# Reading an antibody interface with a BolA-like protein

The starting design is an antibody Fv that sits across strands and neighbouring loops of its target, a BolA-like protein.

Target: MSARTDAEAEQNQITSGVTPDTLTSSLKEKLEATHVEIMDLSGGCGQMYEAIIVSPQFAKKTTLARHRLVNAALKQEIAAIHAWTPKCHTPEEWEKKKAAS

Starting design: VH: EVQLVQSGAEVKKPGESLKISCKGSGYTFTNDAVGWVRQMPGKGLEWMGMIFPKNSYARYSPSFQGQVTISADKSITTAYLQWSSLKASDTAMYYCARNLNSPKKKKSIPWGQGTLVTVSS VL: DIVMTQTPLSSPVTLGQPASISCRSSQSSVDPRAADFFSWLQQRPGQPPRLLIYKASNRASGVPDRFSGSGAGTDFTLKISRVEAEDVGVYYCMQMYELPPTFGGGTKVEIK

Structure prediction before any mutation:
Amino acid sequence: MSARTDAEAEQNQITSGVTPDTLTSSLKEKLEATHVEIMDLSGGCGQMYEAIIVSPQFAKKTTLARHRLVNAALKQEIAAIHAWTPKCHTPEEWEKKKAAS
Amino acid sequence: EVQLVQSGAEVKKPGESLKISCKGSGYTFTNDAVGWVRQMPGKGLEWMGMIFPKNSYARYSPSFQGQVTISADKSITTAYLQWSSLKASDTAMYYCARNLNSPKKKKSIPWGQGTLVTVSS
Amino acid sequence: DIVMTQTPLSSPVTLGQPASISCRSSQSSVDPRAADFFSWLQQRPGQPPRLLIYKASNRASGVPDRFSGSGAGTDFTLKISRVEAEDVGVYYCMQMYELPPTFGGGTKVEIK
Repeated sequence: MSARTDAEAEQNQITSGVTPDTLTSSLKEKLEATHVEIMDLSGGCGQMYEAIIVSPQFAKKTTLARHRLVNAALKQEIAAIHAWTPKCHTPEEWEKKKAAS
Repeated sequence: EVQLVQSGAEVKKPGESLKISCKGSGYTFTNDAVGWVRQMPGKGLEWMGMIFPKNSYARYSPSFQGQVTISADKSITTAYLQWSSLKASDTAMYYCARNLNSPKKKKSIPWGQGTLVTVSS
Repeated sequence: DIVMTQTPLSSPVTLGQPASISCRSSQSSVDPRAADFFSWLQQRPGQPPRLLIYKASNRASGVPDRFSGSGAGTDFTLKISRVEAEDVGVYYCMQMYELPPTFGGGTKVEIK
């Protein structure tokens, strides 16, 4: 009976190998992201993420173009998880959004 | 140990505002999302949305988007569910739950005890 | 939204006899990972729900071994091998394979 109790407790912490830290590092390196917030919608399982990504590389791009840029940069990470939803902002857009809140 | 304690029952009239609370203790509040679930009298469970207290990022069910506001104050480890104008159809039991959106956690606990909201004209 | 259909709606059982509850997902494709996002909740009369089974087949802490879950893809089952008086309540399946999370309509287990 044992394997599903204790082994799954350890497995519940890291199941995909993708973490908020690895995603943040990749986004900063590959997209020059200046601010990243990662929400694990799978409660630490590492399977479902939404991300706030702030990068000057999003300037003058449509939402679809921004998503393509992110998905290309994170191709391997996204392939390893169940769901990924980026929310992409330029630094200017992000400052305006913070001021409005 | 780990607890979610909700504010008490409310009796309101249509058109009134209301903000109910869910205070977490016994864990690091900013590590997990807090979800809200509605249970109308004699009915099943409906997921309303959740909040990540660390950055106040809220995600709503499409059915509740624009109908309620979910917020948190991490300094007092409390999540909130708020209506600007109550309707009689808002009469229900409201639960908060930690890790409701995490199917993996063996020690997933707790739900709050519930807050009964009665809206009568 | 994914619709979770539970059967039966009501399950009156004799003490000590088994009970079986089914839940079917409306997702259009069979994904082996769907089980990782499937749970069962128990709601005893007058109490909040509690987690019973996670990842389709794993018992949550404090759940007796008479409860077992199984299933994959779009079809899941909860079994109680020997129903006890404390098992009276409503059981809900829940999926978080796609957002928003959705619940089945509930199955009331009661002693006859």

All structures and binding effects here are computed, not measured. Numbering runs sequentially along each chain rather than following an antibody scheme.

Heavy-chain CDR-H2 covers the target's E37, M39, D40, L41, E50 and I52, while CDR-H3 follows the target loop from L41 to C45. Light-chain CDR-L1 and CDR-L3 meet target Q47, M48 and H82. Each mutant is made from, and compared with, the best design so far, called the baseline.

## Heavy-chain K106Q/light-chain F37Q

Heavy-chain K106 grazes target D6, and light-chain F37 rests against target Q47, M48 and H82. With both changed to glutamine, the predicted hold is far looser than the baseline's. No reliable pose emerges. Losing the aromatic ring is the likelier cause, though the changes are not separated.

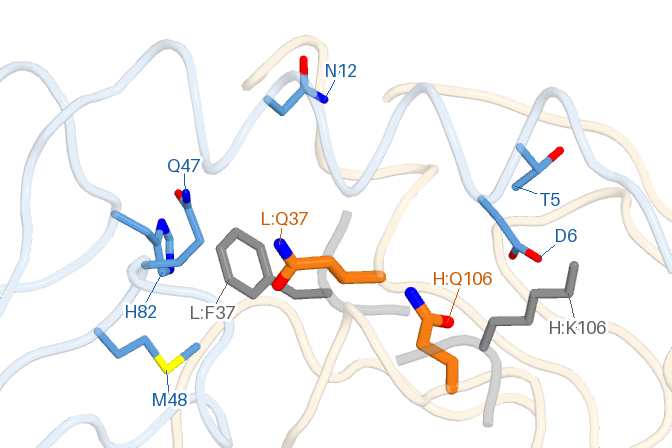
Light-chain F37Q/heavy-chain K106Q near target D6, Q47, M48 and H82, with old side chains gray, new ones orange and target residues blue. These views use one predicted model apiece and draw its polar contacts as dashes; the discussion ignores those that don't recur across predictions.

## Light-chain S57D

Light-chain S57, in CDR-L2, has no lasting target contact. The aspartate mutant is expected to roughly keep the baseline's affinity. The pose shifts, but the new charge also finds no partner, which may be why it matters little. Serine stays.

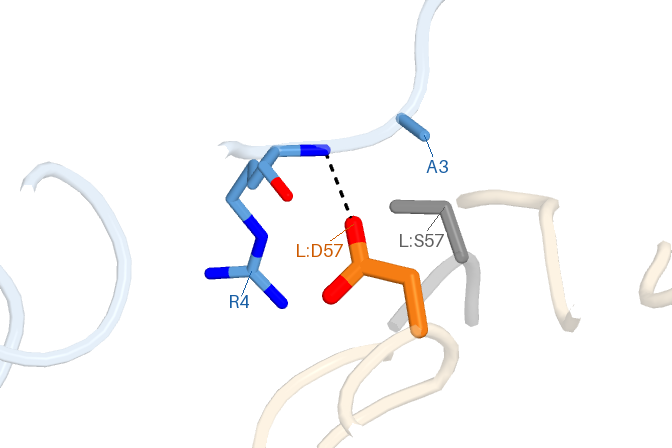
Light-chain S57D with target A3 and R4.

## Heavy-chain F52W

Heavy-chain F52, in CDR-H2, lies against target M39, D40 and L41. After the change to tryptophan, the modelled binder holds on more loosely than the baseline. The pose moves and only the M39 contact remains at this position, suggesting that the larger ring fits poorly.

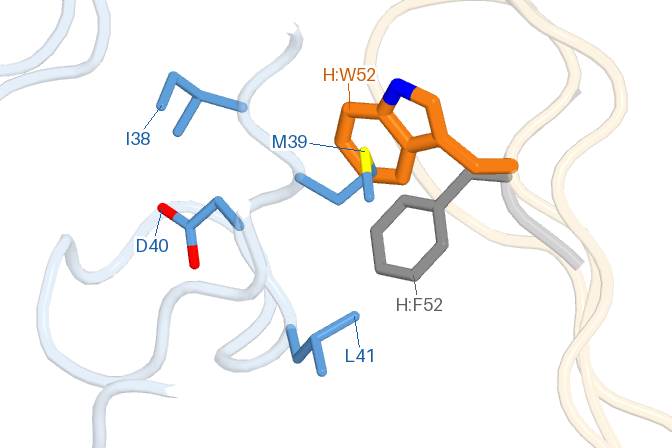
Heavy-chain F52W beside target M39, D40 and L41.

## Heavy-chain K104P

Heavy-chain K104, in CDR-H3, leans on target C45. With proline here, the computed hold is far looser than the baseline's. The binder cannot be placed with confidence. Proline restricts the backbone and lacks an amide hydrogen, so it may distort the loop.

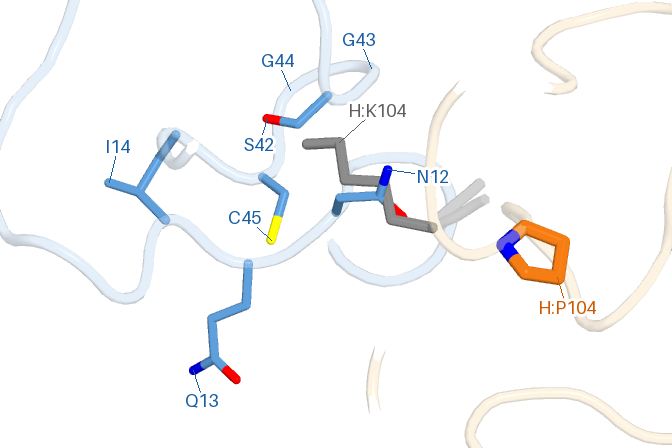
Heavy-chain K104P near target S42, G43, G44 and C45.

## Heavy-chain Y57T/R59Q

Heavy-chain Y57 touches target M39 and I52 and hydrogen-bonds to E50, with which heavy-chain R59 forms a salt bridge. The threonine/glutamine mutant is predicted to lose much of the baseline's affinity. Its pose is uncertain. Removing both ring and positive charge probably leaves the target's strands poorly matched.

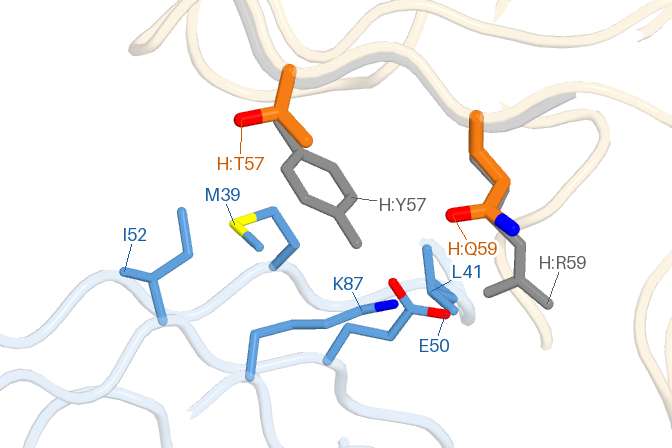
Heavy-chain Y57T/R59Q laid onto the baseline pose, near target M39, E50 and I52.

## Light-chain R33K

Light-chain R33, in CDR-L1, rests on target H82. After the change to lysine, the binder is predicted to hold on more tightly than the baseline. In a shifted pose, lysine only brushes target I81 and H82, so the contacts do not explain the gain. R33K joins the baseline.

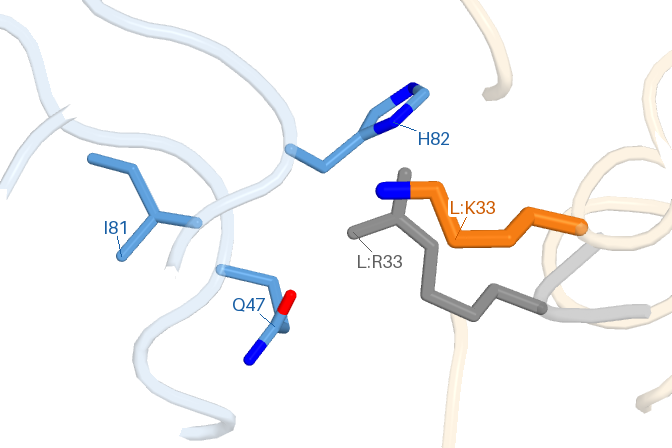
Light-chain R33K beside target Q47, I81 and H82.

## Heavy-chain N55K/K104L

Heavy-chain N55 hydrogen-bonds to target E37, and heavy-chain K104 touches target C45. Judged against the baseline, the lysine/leucine mutant's modelled hold is far looser. No dependable pose results. Lysine near glutamate looks attractive, but it may be too long to replace asparagine's bond; the leucine could equally be responsible.

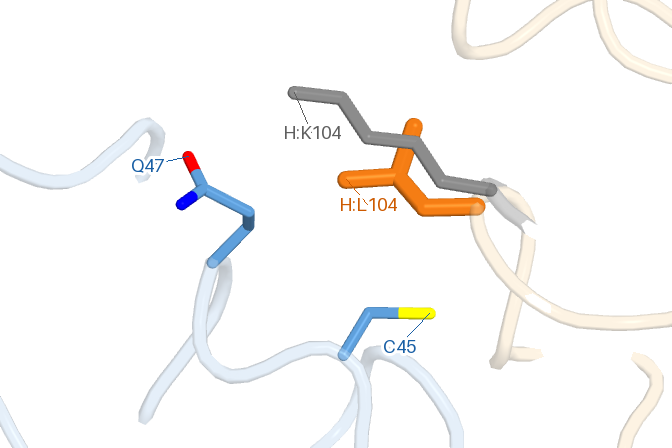
Heavy-chain K104L laid onto the baseline pose, near target C45 and Q47.

## Heavy-chain L100R

Heavy-chain L100, in CDR-H3, makes no consistent target contact. The arginine mutant is expected to gain affinity over the baseline. Arginine only skims target G43 and G44, but the pose shifts and heavy-chain N101 gains a backbone-to-backbone hydrogen bond with G43. The benefit may therefore be indirect, settling CDR-H3 against glycines, whose backbones are easy to approach. L100R is carried forward.

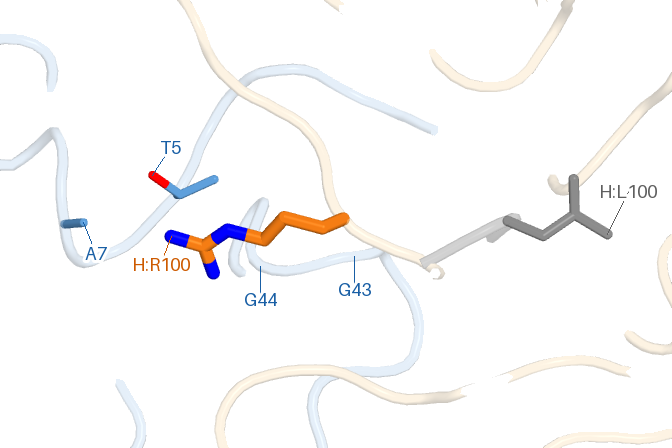
Heavy-chain L100R near target G43 and G44, with the old binder laid onto the new pose.

## Heavy-chain F52A

Heavy-chain F52 still covers target M39, D40 and L41. Once it is trimmed to alanine, the computed grip is far looser than the baseline's. No clear placement is found, and a methyl group is presumably too small to span this patch.

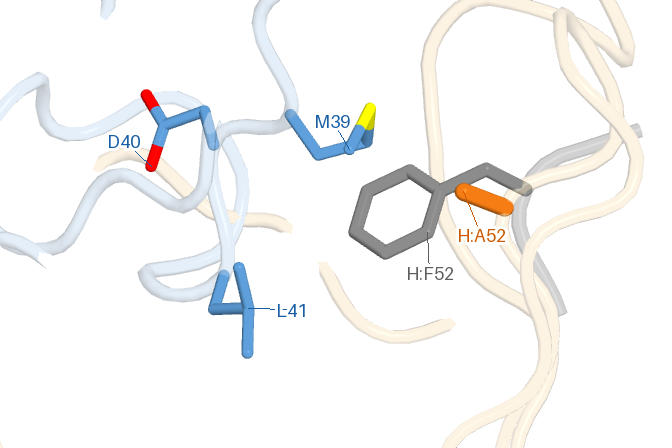
Heavy-chain F52A laid onto the baseline pose, beside target M39, D40 and L41.

## Heavy-chain F52M

Methionine replaces the heavy-chain F52 ring on that same patch. Against the baseline, the predicted hold is far looser. The pose is unresolved. Hydrophobicity alone seems insufficient, perhaps because a flexible chain cannot reproduce a flat, rigid face.

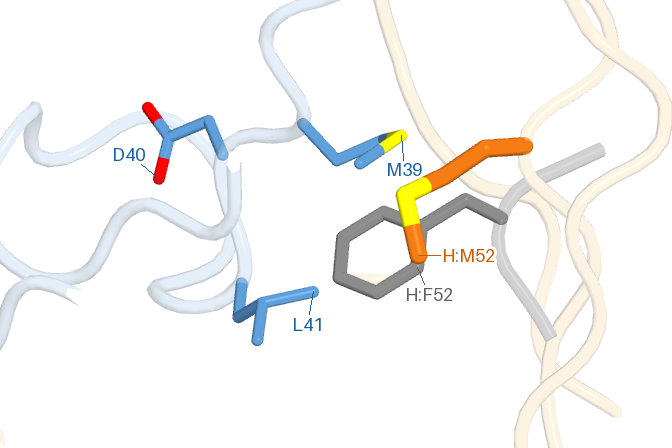
Heavy-chain F52M with target M39, D40 and L41.

## Heavy-chain N101L

Heavy-chain N101 bonds through its backbone to target G43 and touches C45. The leucine mutant is predicted to fall far below the baseline in affinity. The pose changes and leucine keeps no stable contact. Although any of these side chains leaves the backbone available for bonding, leucine may favor a loop position that breaks the bond.

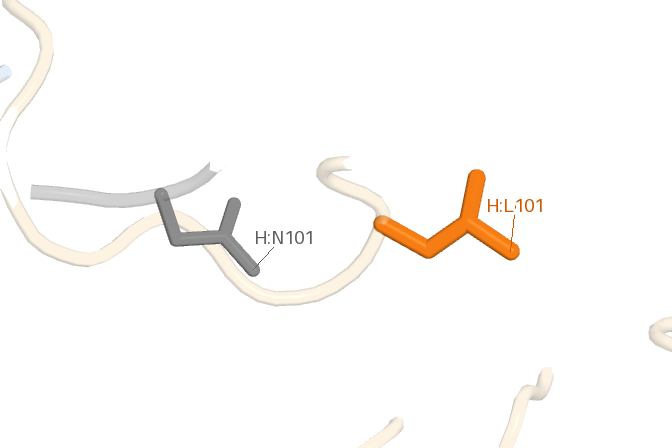
Heavy-chain N101L, with the old binder laid onto the new pose and no target residue close enough to draw.

## Heavy-chain F52L/Y57Q

Heavy-chain F52 and Y57 share target M39, with the former also reaching D40 and L41, and the latter E50 and I52. After they become leucine and glutamine, the modelled binder holds on far more loosely than the baseline. No trustworthy pose remains. Losing both rings probably strips much of CDR-H2's packing surface.

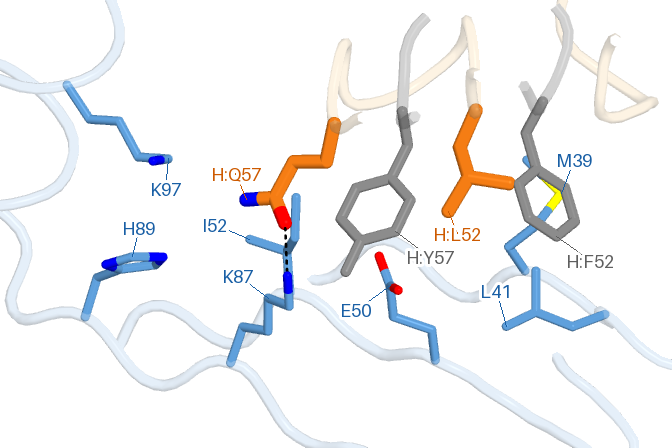
Heavy-chain F52L/Y57Q near target M39, L41, E50 and I52.

## Heavy-chain N101Y/light-chain F37W

Heavy-chain N101 meets target G43 and C45, while light-chain F37 meets target Q47, M48 and H82. With tyrosine and tryptophan respectively, the predicted hold is firmer than the baseline's. In the adjusted pose, tyrosine keeps the backbone bond and C45 contact and also presses against G43. Tryptophan keeps its predecessor's partners and adds target S42. Broader rings plausibly cover this loop better, though neither change can be credited alone. Both enter the baseline.

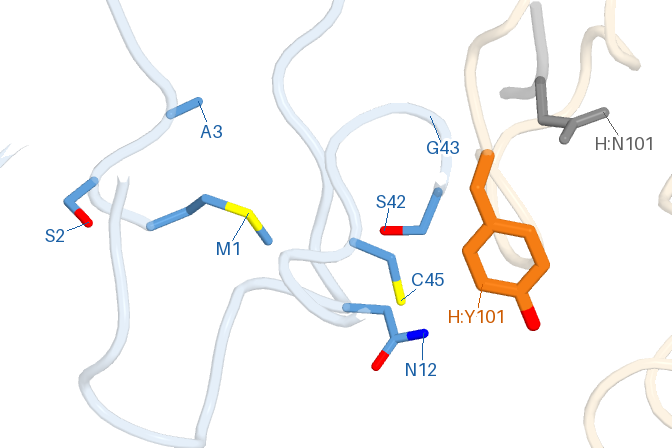
Heavy-chain N101Y beside target S42, G43 and C45.

## Heavy-chain R59N

Heavy-chain R59 now lies against target L41 and retains its salt bridge to E50. The asparagine mutant is expected to lose much of the baseline's affinity. Asparagine hydrogen-bonds to E50, but the pose shifts and heavy-chain Y101 loses its packing against target G43. A short, neutral side chain apparently cannot replace arginine's reach and charge.

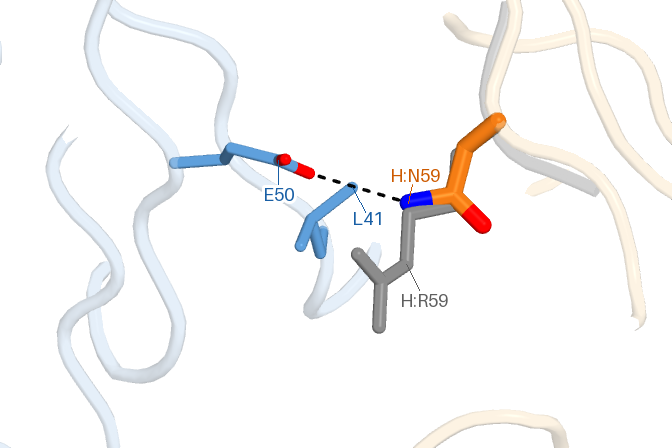
Heavy-chain R59N with target L41 and E50.

## Heavy-chain Y101N/K104H

Heavy-chain Y101 engages target G43 and C45, whereas heavy-chain K104 now has no regular partner. After the changes to asparagine and histidine, the computed grip is looser than the baseline's. The pose moves, asparagine makes no steady contact, and histidine touches target T15. Losing tyrosine's packing is a plausible cause, but histidine may contribute.

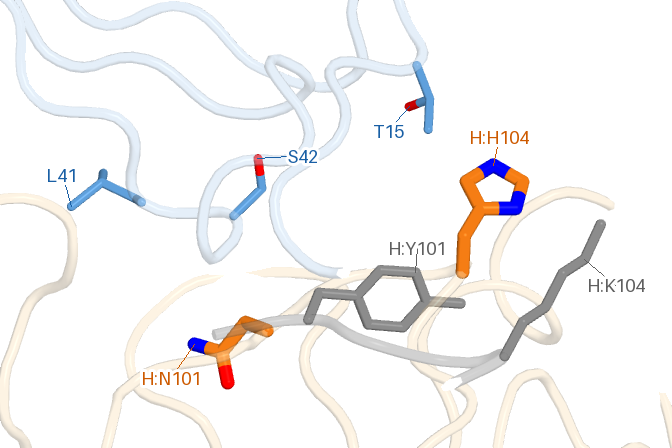
Heavy-chain Y101N/K104H near target T15, L41 and S42, with the old binder laid onto the new pose.

## Heavy-chain F52T

Threonine replaces heavy-chain F52 over target M39, D40 and L41. Judged against the baseline, the predicted hold is far looser. No convincing pose appears; this small, polar side chain probably leaves the patch uncovered.

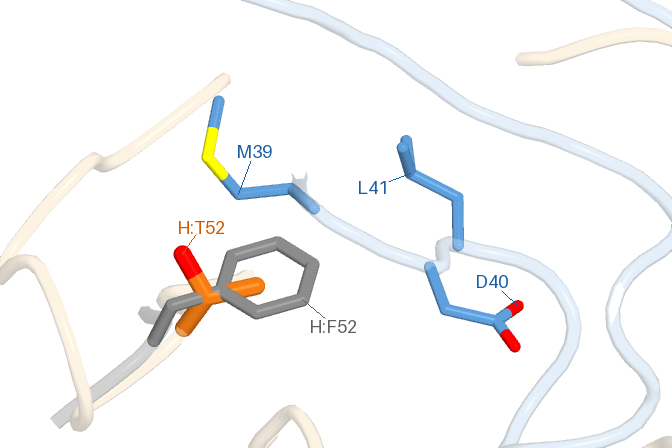
Heavy-chain F52T laid onto the baseline pose, beside target M39, D40 and L41.

## Heavy-chain L100R/N101Y with light-chain R33K/F37W

The best design of the series carries these four changes. It is predicted to bind far better than the start, with a confidently modelled interface.

Final design: VH: EVQLVQSGAEVKKPGESLKISCKGSGYTFTNDAVGWVRQMPGKGLEWMGMIFPKNSYARYSPSFQGQVTISADKSITTAYLQWSSLKASDTAMYYCARNRYSPKKKKSIPWGQGTLVTVSS VL: DIVMTQTPLSSPVTLGQPASISCRSSQSSVDPKAADWFSWLQQRPGQPPRLLIYKASNRASGVPDRFSGSGAGTDFTLKISRVEAEDVGVYYCMQMYELPPTFGGGTKVEIK

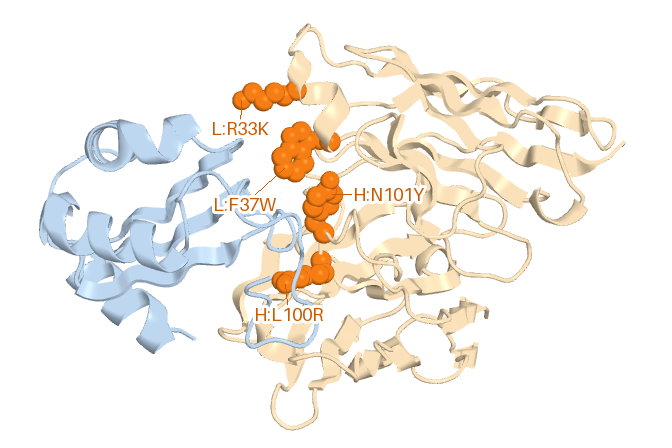
The final complex, with the target pale blue, the binder pale orange and side chains that differ from the start as orange spheres.

## What this target wants

Over the target's strands, the predictions favor aromatic packing flanked by polar partners. Heavy-chain 52 suits phenylalanine, with larger, smaller and more flexible replacements all faring worse. Heavy-chain 59 suits a long, positive side chain that reaches target E50. Heavy-chain N55 and Y57 also look worth keeping, though they are changed only in double mutants.

Around the target's S42 to M48 stretch and H82, the predictions favor heavy-chain Y101 together with light-chain W37, supported by the unchanged light-chain Y97 and L99. They also favor heavy-chain R100 and light-chain K33, despite little direct contact. They argue against removing interface rings, neutralizing heavy-chain R59, or placing leucine at heavy-chain 101 or proline at heavy-chain 104.